# A nanobody against a Marinifilaceae RNA-binding protein

The target is an RNA-binding protein from Marinifilaceae, possibly a single domain of it: MRRSNTKKIDELIRQVLKENNLDGRLKEYELVNSWEKVIGKSVANATTEIYIRNRKLFVKVRSSVIRNELIMIREGLIRALNREAQANIIDDIVVR

The starting nanobody, numbered sequentially like the target: QVQLVESGGGLVQPGGSLRLSCAASGFTIRYYIMAWFRQAPGKEREGVSWLFNGPSITTYVDSVKDRFTISRHNANNTVYLQMNMLKPEDTAIYYCAAARVRARGSDTSFNVYWGQGTQVTVSS

The two are predicted to dock like this:
């Protein structure tokens, strides 16, 4: 039978992250999870790749119009995304 | 409306293979931690495999390592679990789960969505 206990599941997720040496990357997952909230559904649906490497957020979008929009608002996006993660996780966004 | 629907379970002989599918609707799996859990009769639900989304990393519980492979196809919003070399101890209801991180100071919590489960039975 399906058992839905948020506390137990949270503990399991944290344990898996720790066991795989990914617990230090939790803030990165928080940041990436917030992309759709910060940028909106339209841009999120056009996003084909998103990840963090070396304090940079790499974002691939399938529209040159959206790419240009992201580049224009990049500094504001960096601040908004770091705010969602409550930490200075990224210092740049690379749009492809 | 958020929904996860598992399929592909069934009866298989030891040594056989099955591929489970988890079709998601109402949200985009790319932005979620995706996972498979299982629950054998009389046991607590346990994590089987995890797919993290930024960076993309997969992990497995030791008992299924090198036999099971988790993957996702973002274009069709579906996660798969390829299960090879199945053993009787793999018999369980398999659940797909999607987790989103909630930012809460130092105590991070998650919103978790569950599928209804699909039965896998390994028996000769």
């Amino acid at each position: 039978m399906r058992r839905s206990n948020t506390k137990k599941i949270d503990e399991l997720i944290r344990q898996v992250l720790k066991e795989n040496n990914l617990d230090g990357r939790l803030k990165e997952y928080e940041l990436v999870n917030s992309w759709e909230k910060v940028i909106g559904k339209s841009v999120a649906n056009a996003t084909t790749e998103i990840y963090i490497r070396n304090r940079k957020l790499f974002v691939k979008v399938r529209s040159s119009v959206i790419r240009n929009e992201l580049i224009m608002i990049r500094e504001g996006l960096i601040r908004a995304l770091n705010r969602e993660a409550q930490a200075n996780i990224i210092d740049d966004i690379v749009v492809r | 409306q958020v929904q996860l629907v598992e399929s592909g379970g069934g009866l298989v002989q030891p040594g056989g293979s099955l591929r489970l599918s988890c079709a998601a609707s109402g949200f985009t799996i790319r932005y979620y931690i995706m996972a498979w859990f299982r629950q054998a009769p009389g046991k607590e639900r346990e994590g089987v495999s995890w797919l993290f989304n930024g960076p993309s990393i997969t992990t497995y519980v030791d008992s299924v390592k090198d036999r099971f492979t988790i993957s996702r196809h973002n274009a069709n919003n579906t996660v798969y679990l390829q299960m090879n070399m199945l053993k009787p101890e793999d018999t369980a209801i398999y659940y797909c789960a999607a987790a989103r991180v909630r930012a809460r100071g130092s105590d991070t919590s998650f919103n978790v969505y569950w599928g209804q489960g699909t039965q896998v039975t390994v028996s000769s």

All structures here, and all verdicts on binding, are computed rather than measured.

Candidate 1. The nanobody gets aspartate in place of Tyr31 (CDR1) and histidine in place of Asn53 (CDR2). Tyr31 lies against the target's Trp35, Ala44 and Ile50, hydrogen bonding to Asn33 and Ala44; Asn53 only grazes the target. The model suggests much looser binding than for the starting design, our reference. No reliable pose emerges. A carboxylate probably suits that hydrophobic patch badly, though either swap could be responsible.

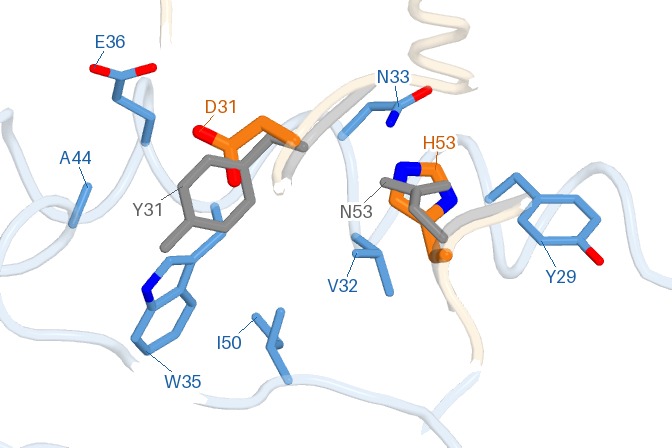
Asp31 and His53 overlaid on the reference pose near target Tyr29, Trp35 and Ile50, with old side chains gray, new ones orange and target residues blue. The close-ups each come from a single predicted structure, whose polar contacts are dashed; only those that persist from model to model count as bonds in the text.

Candidate 2. Leucine goes in place of Ile57 in CDR2, which rests on the target's Leu22. The predicted call is no real difference. Leucine keeps the contact, so either aliphatic shape seems to serve. The reference stays.

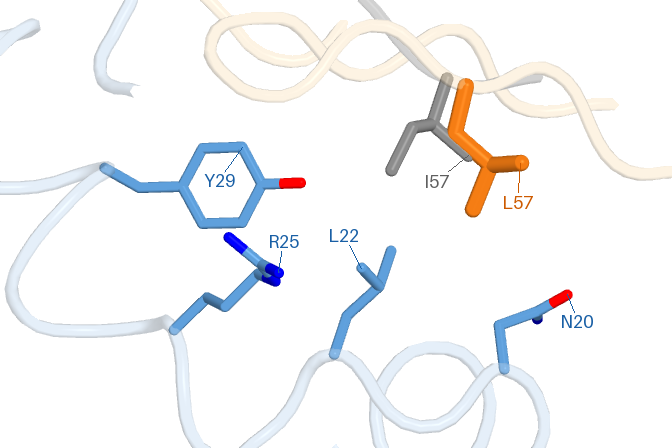
Leucine in place of Ile57, beside target Leu22.

Candidate 3. Glycine in place of Tyr31 removes the ring that covers the target's Trp35, Ala44 and Ile50. On this prediction, binding would be weaker. The pose becomes uncertain, and since this is a lone swap, the side chain at 31 looks like an anchor, although added backbone flexibility may also hurt.

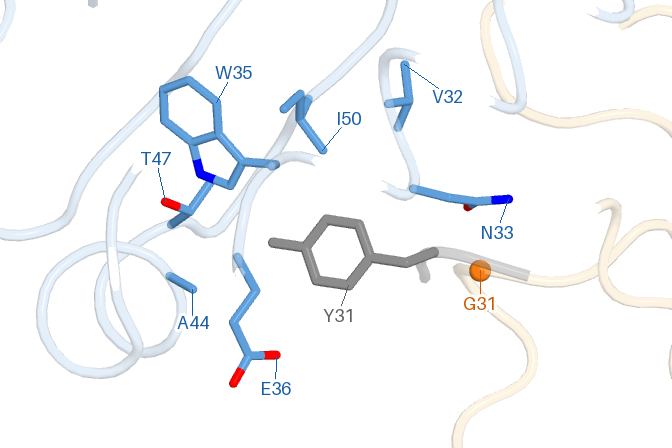
Glycine in place of Tyr31, near target Trp35, Ala44 and Ile50.

Candidate 4. Aspartate in place of Tyr31 now comes with alanine in place of Thr108, a CDR3 residue that touches the target's Leu26 and hydrogen bonds to Arg14 and Glu30. The modeled complex indicates far looser binding, with no dependable placement. Aspartate is the suspect shared with candidate 1; alanine's own effect is unknown.

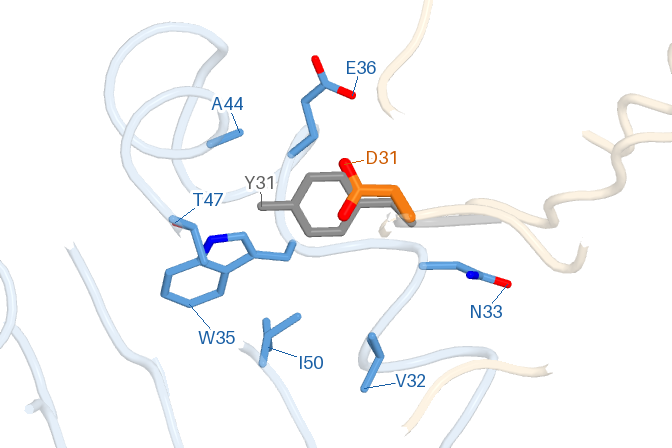
Asp31 overlaid on the reference pose, near target Trp35, Glu36 and Ile50.

Candidate 5. Leucine goes in place of Phe110 in CDR3, which sits against the target's Asp10, Ile13 and Leu26. The computed call is worse. The model cannot settle on a pose. Leucine is hydrophobic too, so the site probably needs the ring's size or flat face.

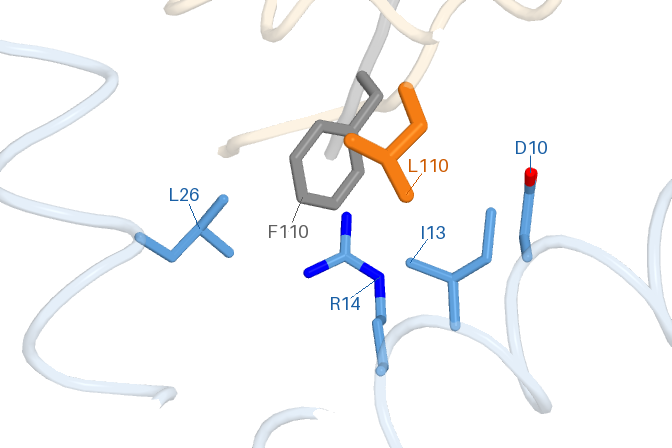
Leucine in place of Phe110, near target Asp10, Ile13 and Leu26.

Candidate 6. The swaps are aspartate in place of Gly54 (CDR2) and tyrosine in place of Asn111 (CDR3). Gly54 skims the target's Glu28, Tyr29, Val32, Ile50 and Tyr51; Asn111 has no steady partner. Binding is expected to weaken, and the pose is unreliable. A negative charge among hydrophobic residues and near Glu28 is a plausible cause, but the tyrosine cannot be excluded.

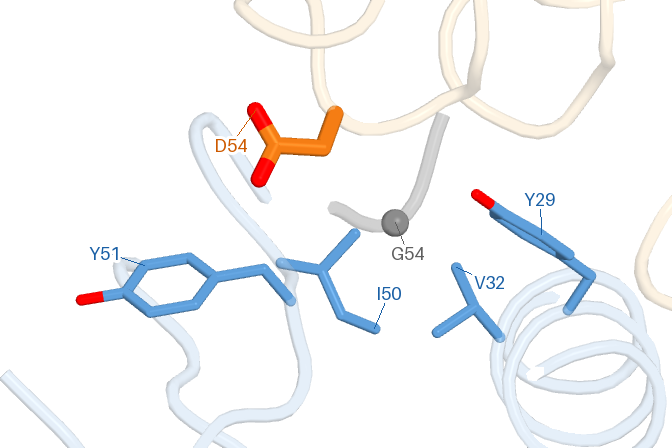
Asp54 overlaid on the reference pose, near target Tyr29, Val32, Ile50 and Tyr51.

Candidate 7. Isoleucine goes in place of Gly54, which has no side chain to offer the target surface around Tyr29 and Val32. The model suggests much tighter binding. Ile54 nestles against the target's Glu28, Tyr29, Val32 and Tyr51, and its backbone hydrogen bonds to Tyr29. It apparently fills a vacant, largely nonpolar hollow. Elsewhere, the nanobody's Thr28 gains a hydrogen bond to target Glu36. This becomes the reference.

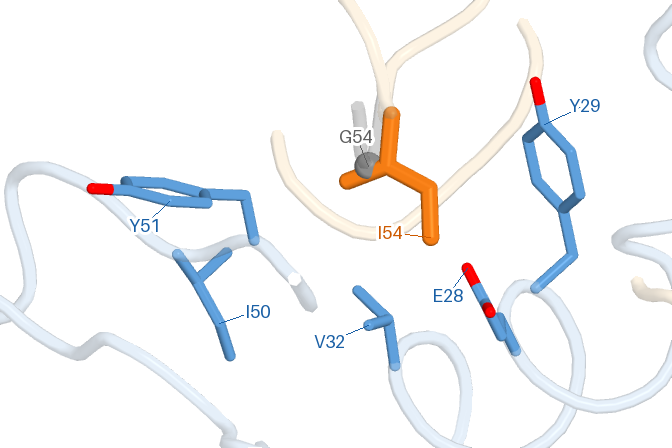
Isoleucine in place of Gly54, among target Glu28, Tyr29, Val32 and Tyr51.

Candidate 8. We have phenylalanine in place of Tyr31 and serine in place of Ala103 (CDR3). Tyr31 now contacts the target's Val32, Trp35, Glu36, Ala44, Thr47 and Ile50, while Ala103's backbone hydrogen bonds to Lys27 and Glu30. The predicted call is better. Phe31 keeps all that packing but gives up the hydrogen bond to Ala44, and Ser103 retains the bond to Glu30. The nanobody's Arg104 is no longer close to target Lys27, which may ease repulsion. Neither swap can take sole credit, and both enter the reference.

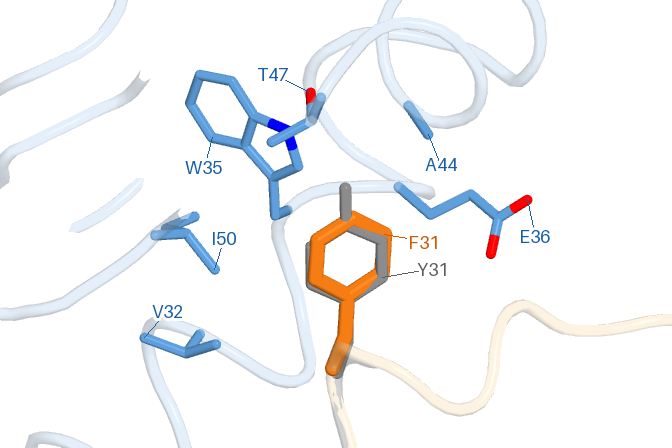
Phenylalanine in place of Tyr31, against target Val32, Trp35, Ala44 and Ile50.

Candidate 9. Leucine goes in place of Ser103, which touches the target's Lys27 and hydrogen bonds to Glu30. On this prediction, binding would be weaker. Leu103 makes backbone hydrogen bonds to both, but the nanobody's Arg104 again lies near Lys27. That repulsion, or a bulky nonpolar group among charges, may explain the drop.

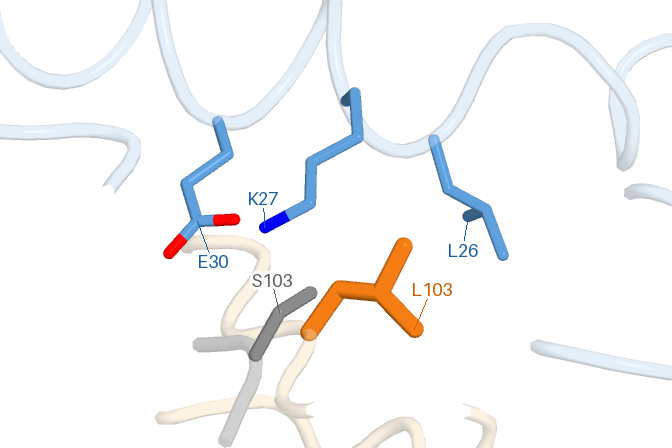
Leucine in place of Ser103, beside target Lys27 and Glu30.

Candidate 10. Both rings change, with histidine in place of Phe31 and tryptophan in place of Phe110. The first covers the target's Trp35 patch; the second contacts Asp10, Ile13, Arg14, Leu17 and Leu26. The modeled complex points to far looser binding and has no trustworthy pose. Histidine may be too polar, tryptophan too large, or both.

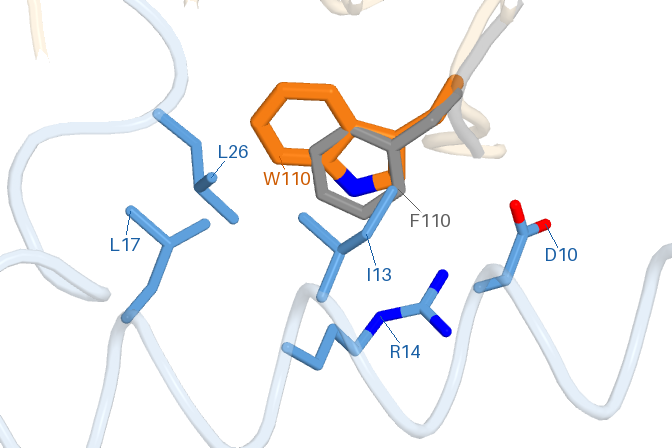
Trp110 overlaid on the reference pose, near target Ile13, Arg14, Leu17 and Leu26.

Candidate 11. This has asparagine in place of Phe31, the ring on the target's Trp35 patch, and serine in place of Arg104, which forms a salt bridge with target Glu30. The computed call is far worse. Asn31 only brushes Asn33 and Ile50, Ser103's neighbor Ser104 hardly reaches Glu30, and the nanobody's Thr28 loses its bonds to Glu36. Lost packing and lost charge pairing could both contribute.

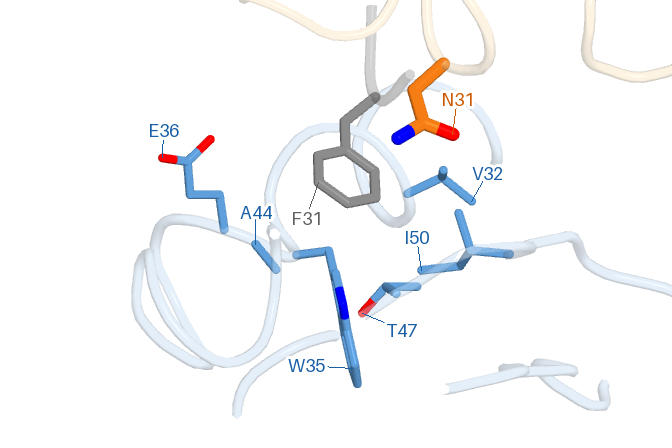
Asparagine in place of Phe31, near target Val32, Trp35 and Ile50.

Candidate 12. Proline goes in place of Phe31, and tyrosine in place of Val101 (CDR3). Both old residues hydrogen bond through their backbones to the target's Asn33, and Val101 also fits against Leu26, Tyr29 and Glu30. Binding is predicted to be much weaker, with the pose unresolved. Proline lacks both an aromatic ring and an amide hydrogen, while tyrosine may crowd the valine's site.

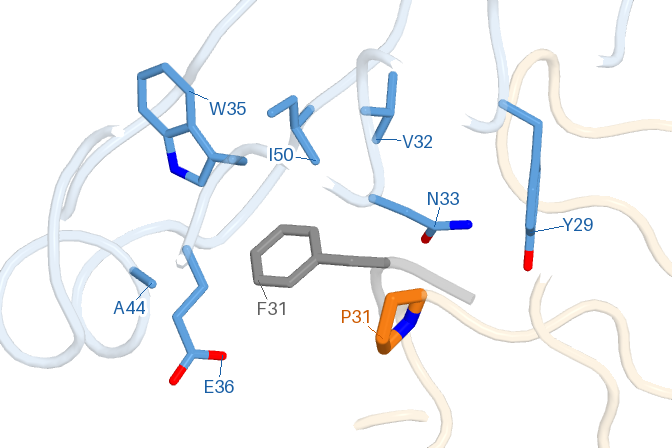
Pro31 overlaid on the reference pose, near target Asn33, Trp35 and Ile50.

Candidate 13. Lysine goes in place of Arg30, and tyrosine in place of Phe31 on the Trp35 patch. Arg30 lies along the target's Thr47 and Thr48, hydrogen bonding to both backbones. The model suggests far looser binding. Lys30 keeps only the bond to Thr47, while Tyr31 retains most of the packing and regains the bond to Ala44. Since tyrosine served in earlier references, losing arginine's broad guanidinium group is the likelier cause, though it is not tested alone.

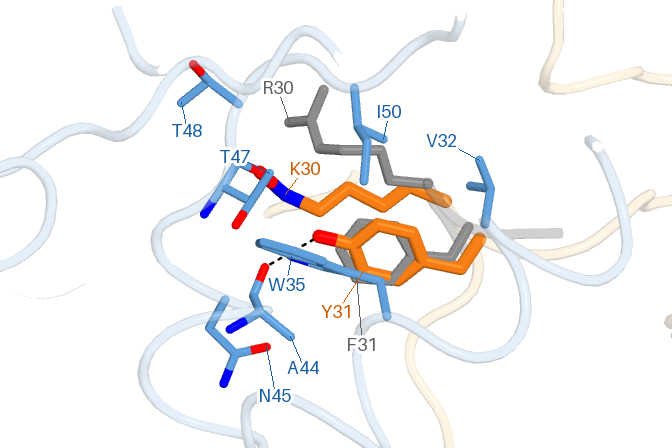
Lys30 and Tyr31 in place of Arg30 and Phe31, near target Trp35, Ala44, Thr47 and Thr48.

Candidate 14. Isoleucine goes in place of Ala99 in CDR3, which scarcely reaches the target's Ile13 and Asn33. The predicted call is better. Ile99 now meets Ile13, and the nanobody's framework Phe37 engages target Ile9. Filling this hydrophobic gap seems to outweigh some losses, including the hydrogen bond from Phe110's backbone to target Asp10. This is the new reference.

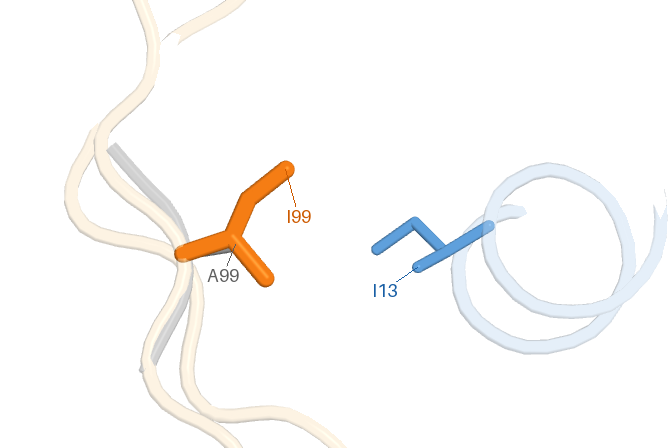
Isoleucine in place of Ala99, beside target Ile13.

Candidate 15. The swaps are tryptophan in place of Tyr32, which leans on the target's Asn33, and methionine in place of Phe110, which spans Asp10, Ile13, Arg14, Leu17 and Leu26. On this prediction, binding would be weaker. Trp32 makes little contact with Asn33, and Met110 restores the backbone bond to Asp10 but misses Leu17. Poorer packing at either site could account for it.

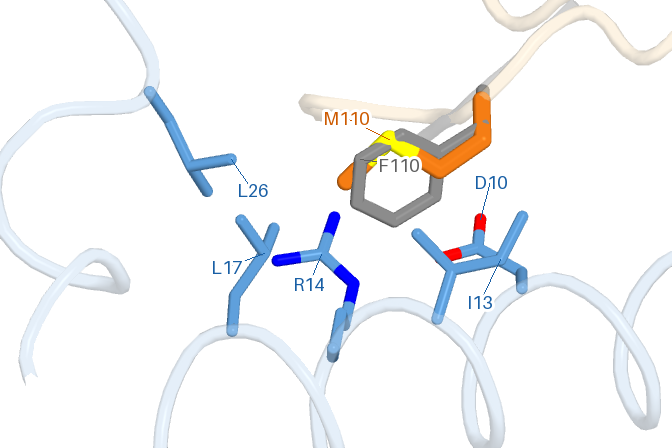
Methionine in place of Phe110, near target Ile13, Arg14, Leu17 and Leu26.

Candidate 16. CDR3 gets leucine in place of Arg100, which touches the target's Asn33, and leucine in place of Val112, which grazes Ile9 and Ile13. The modeled complex suggests essentially unchanged binding. Leu112 sits against both isoleucines, while Leu100 largely lets go of Asn33. The effects may cancel, or both may be small. The reference stays.

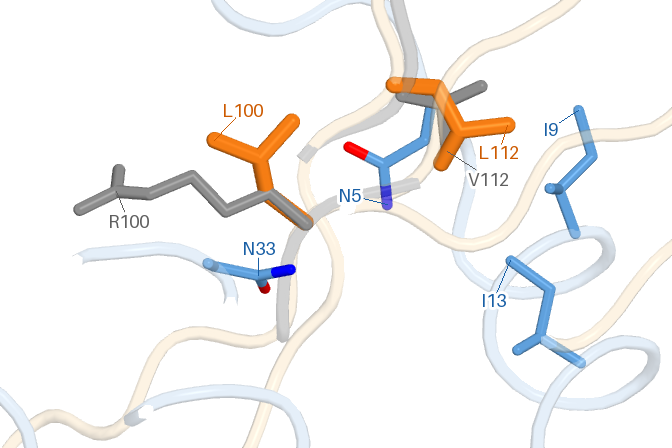
Leucines in place of Arg100 and Val112, near target Ile9, Ile13 and Asn33.

The best design is candidate 14, which carries Phe31, Ile54, Ser103 and Ile99 and is predicted to bind far better than the start, with a confidently modeled interface: QVQLVESGGGLVQPGGSLRLSCAASGFTIRFYIMAWFRQAPGKEREGVSWLFNIPSITTYVDSVKDRFTISRHNANNTVYLQMNMLKPEDTAIYYCAAIRVRSRGSDTSFNVYWGQGTQVTVSS

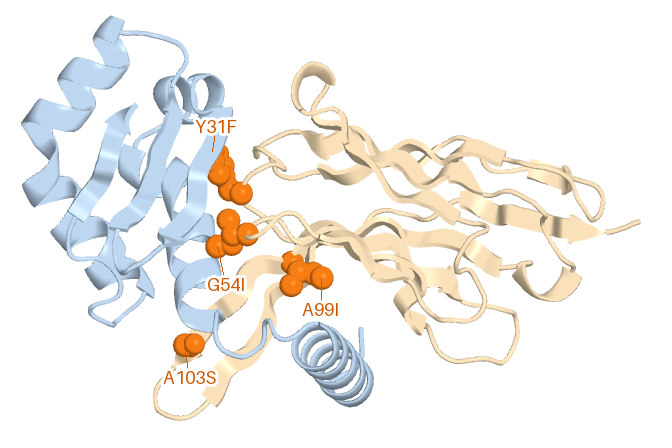
The whole final complex, with the target pale blue, the nanobody pale orange and the changed side chains as orange spheres.

For this target, the predictions favor well-fitted hydrophobic side chains at a few nanobody positions. Position 31 wants phenylalanine or tyrosine over the target's Trp35, Ala44 and Ile50. Position 54 benefits most clearly, from isoleucine against target Tyr29, Val32 and Tyr51. On the target's N-terminal helix, the models prefer isoleucine at 99 and phenylalanine at 110, both touching Ile13. Position 57 accepts either isoleucine or leucine.

Around these, the models support keeping the nanobody's Arg30 along the target backbone at Thr47 and Thr48, a small residue at 103, and Arg104 paired with target Glu30, although the arginines are only changed alongside other swaps. They argue against glycine at 31 and leucine at 103 or 110. On the weaker evidence of paired swaps, they also disfavor polar residues or proline at 31, aspartate at 54, and tryptophan or methionine at 110.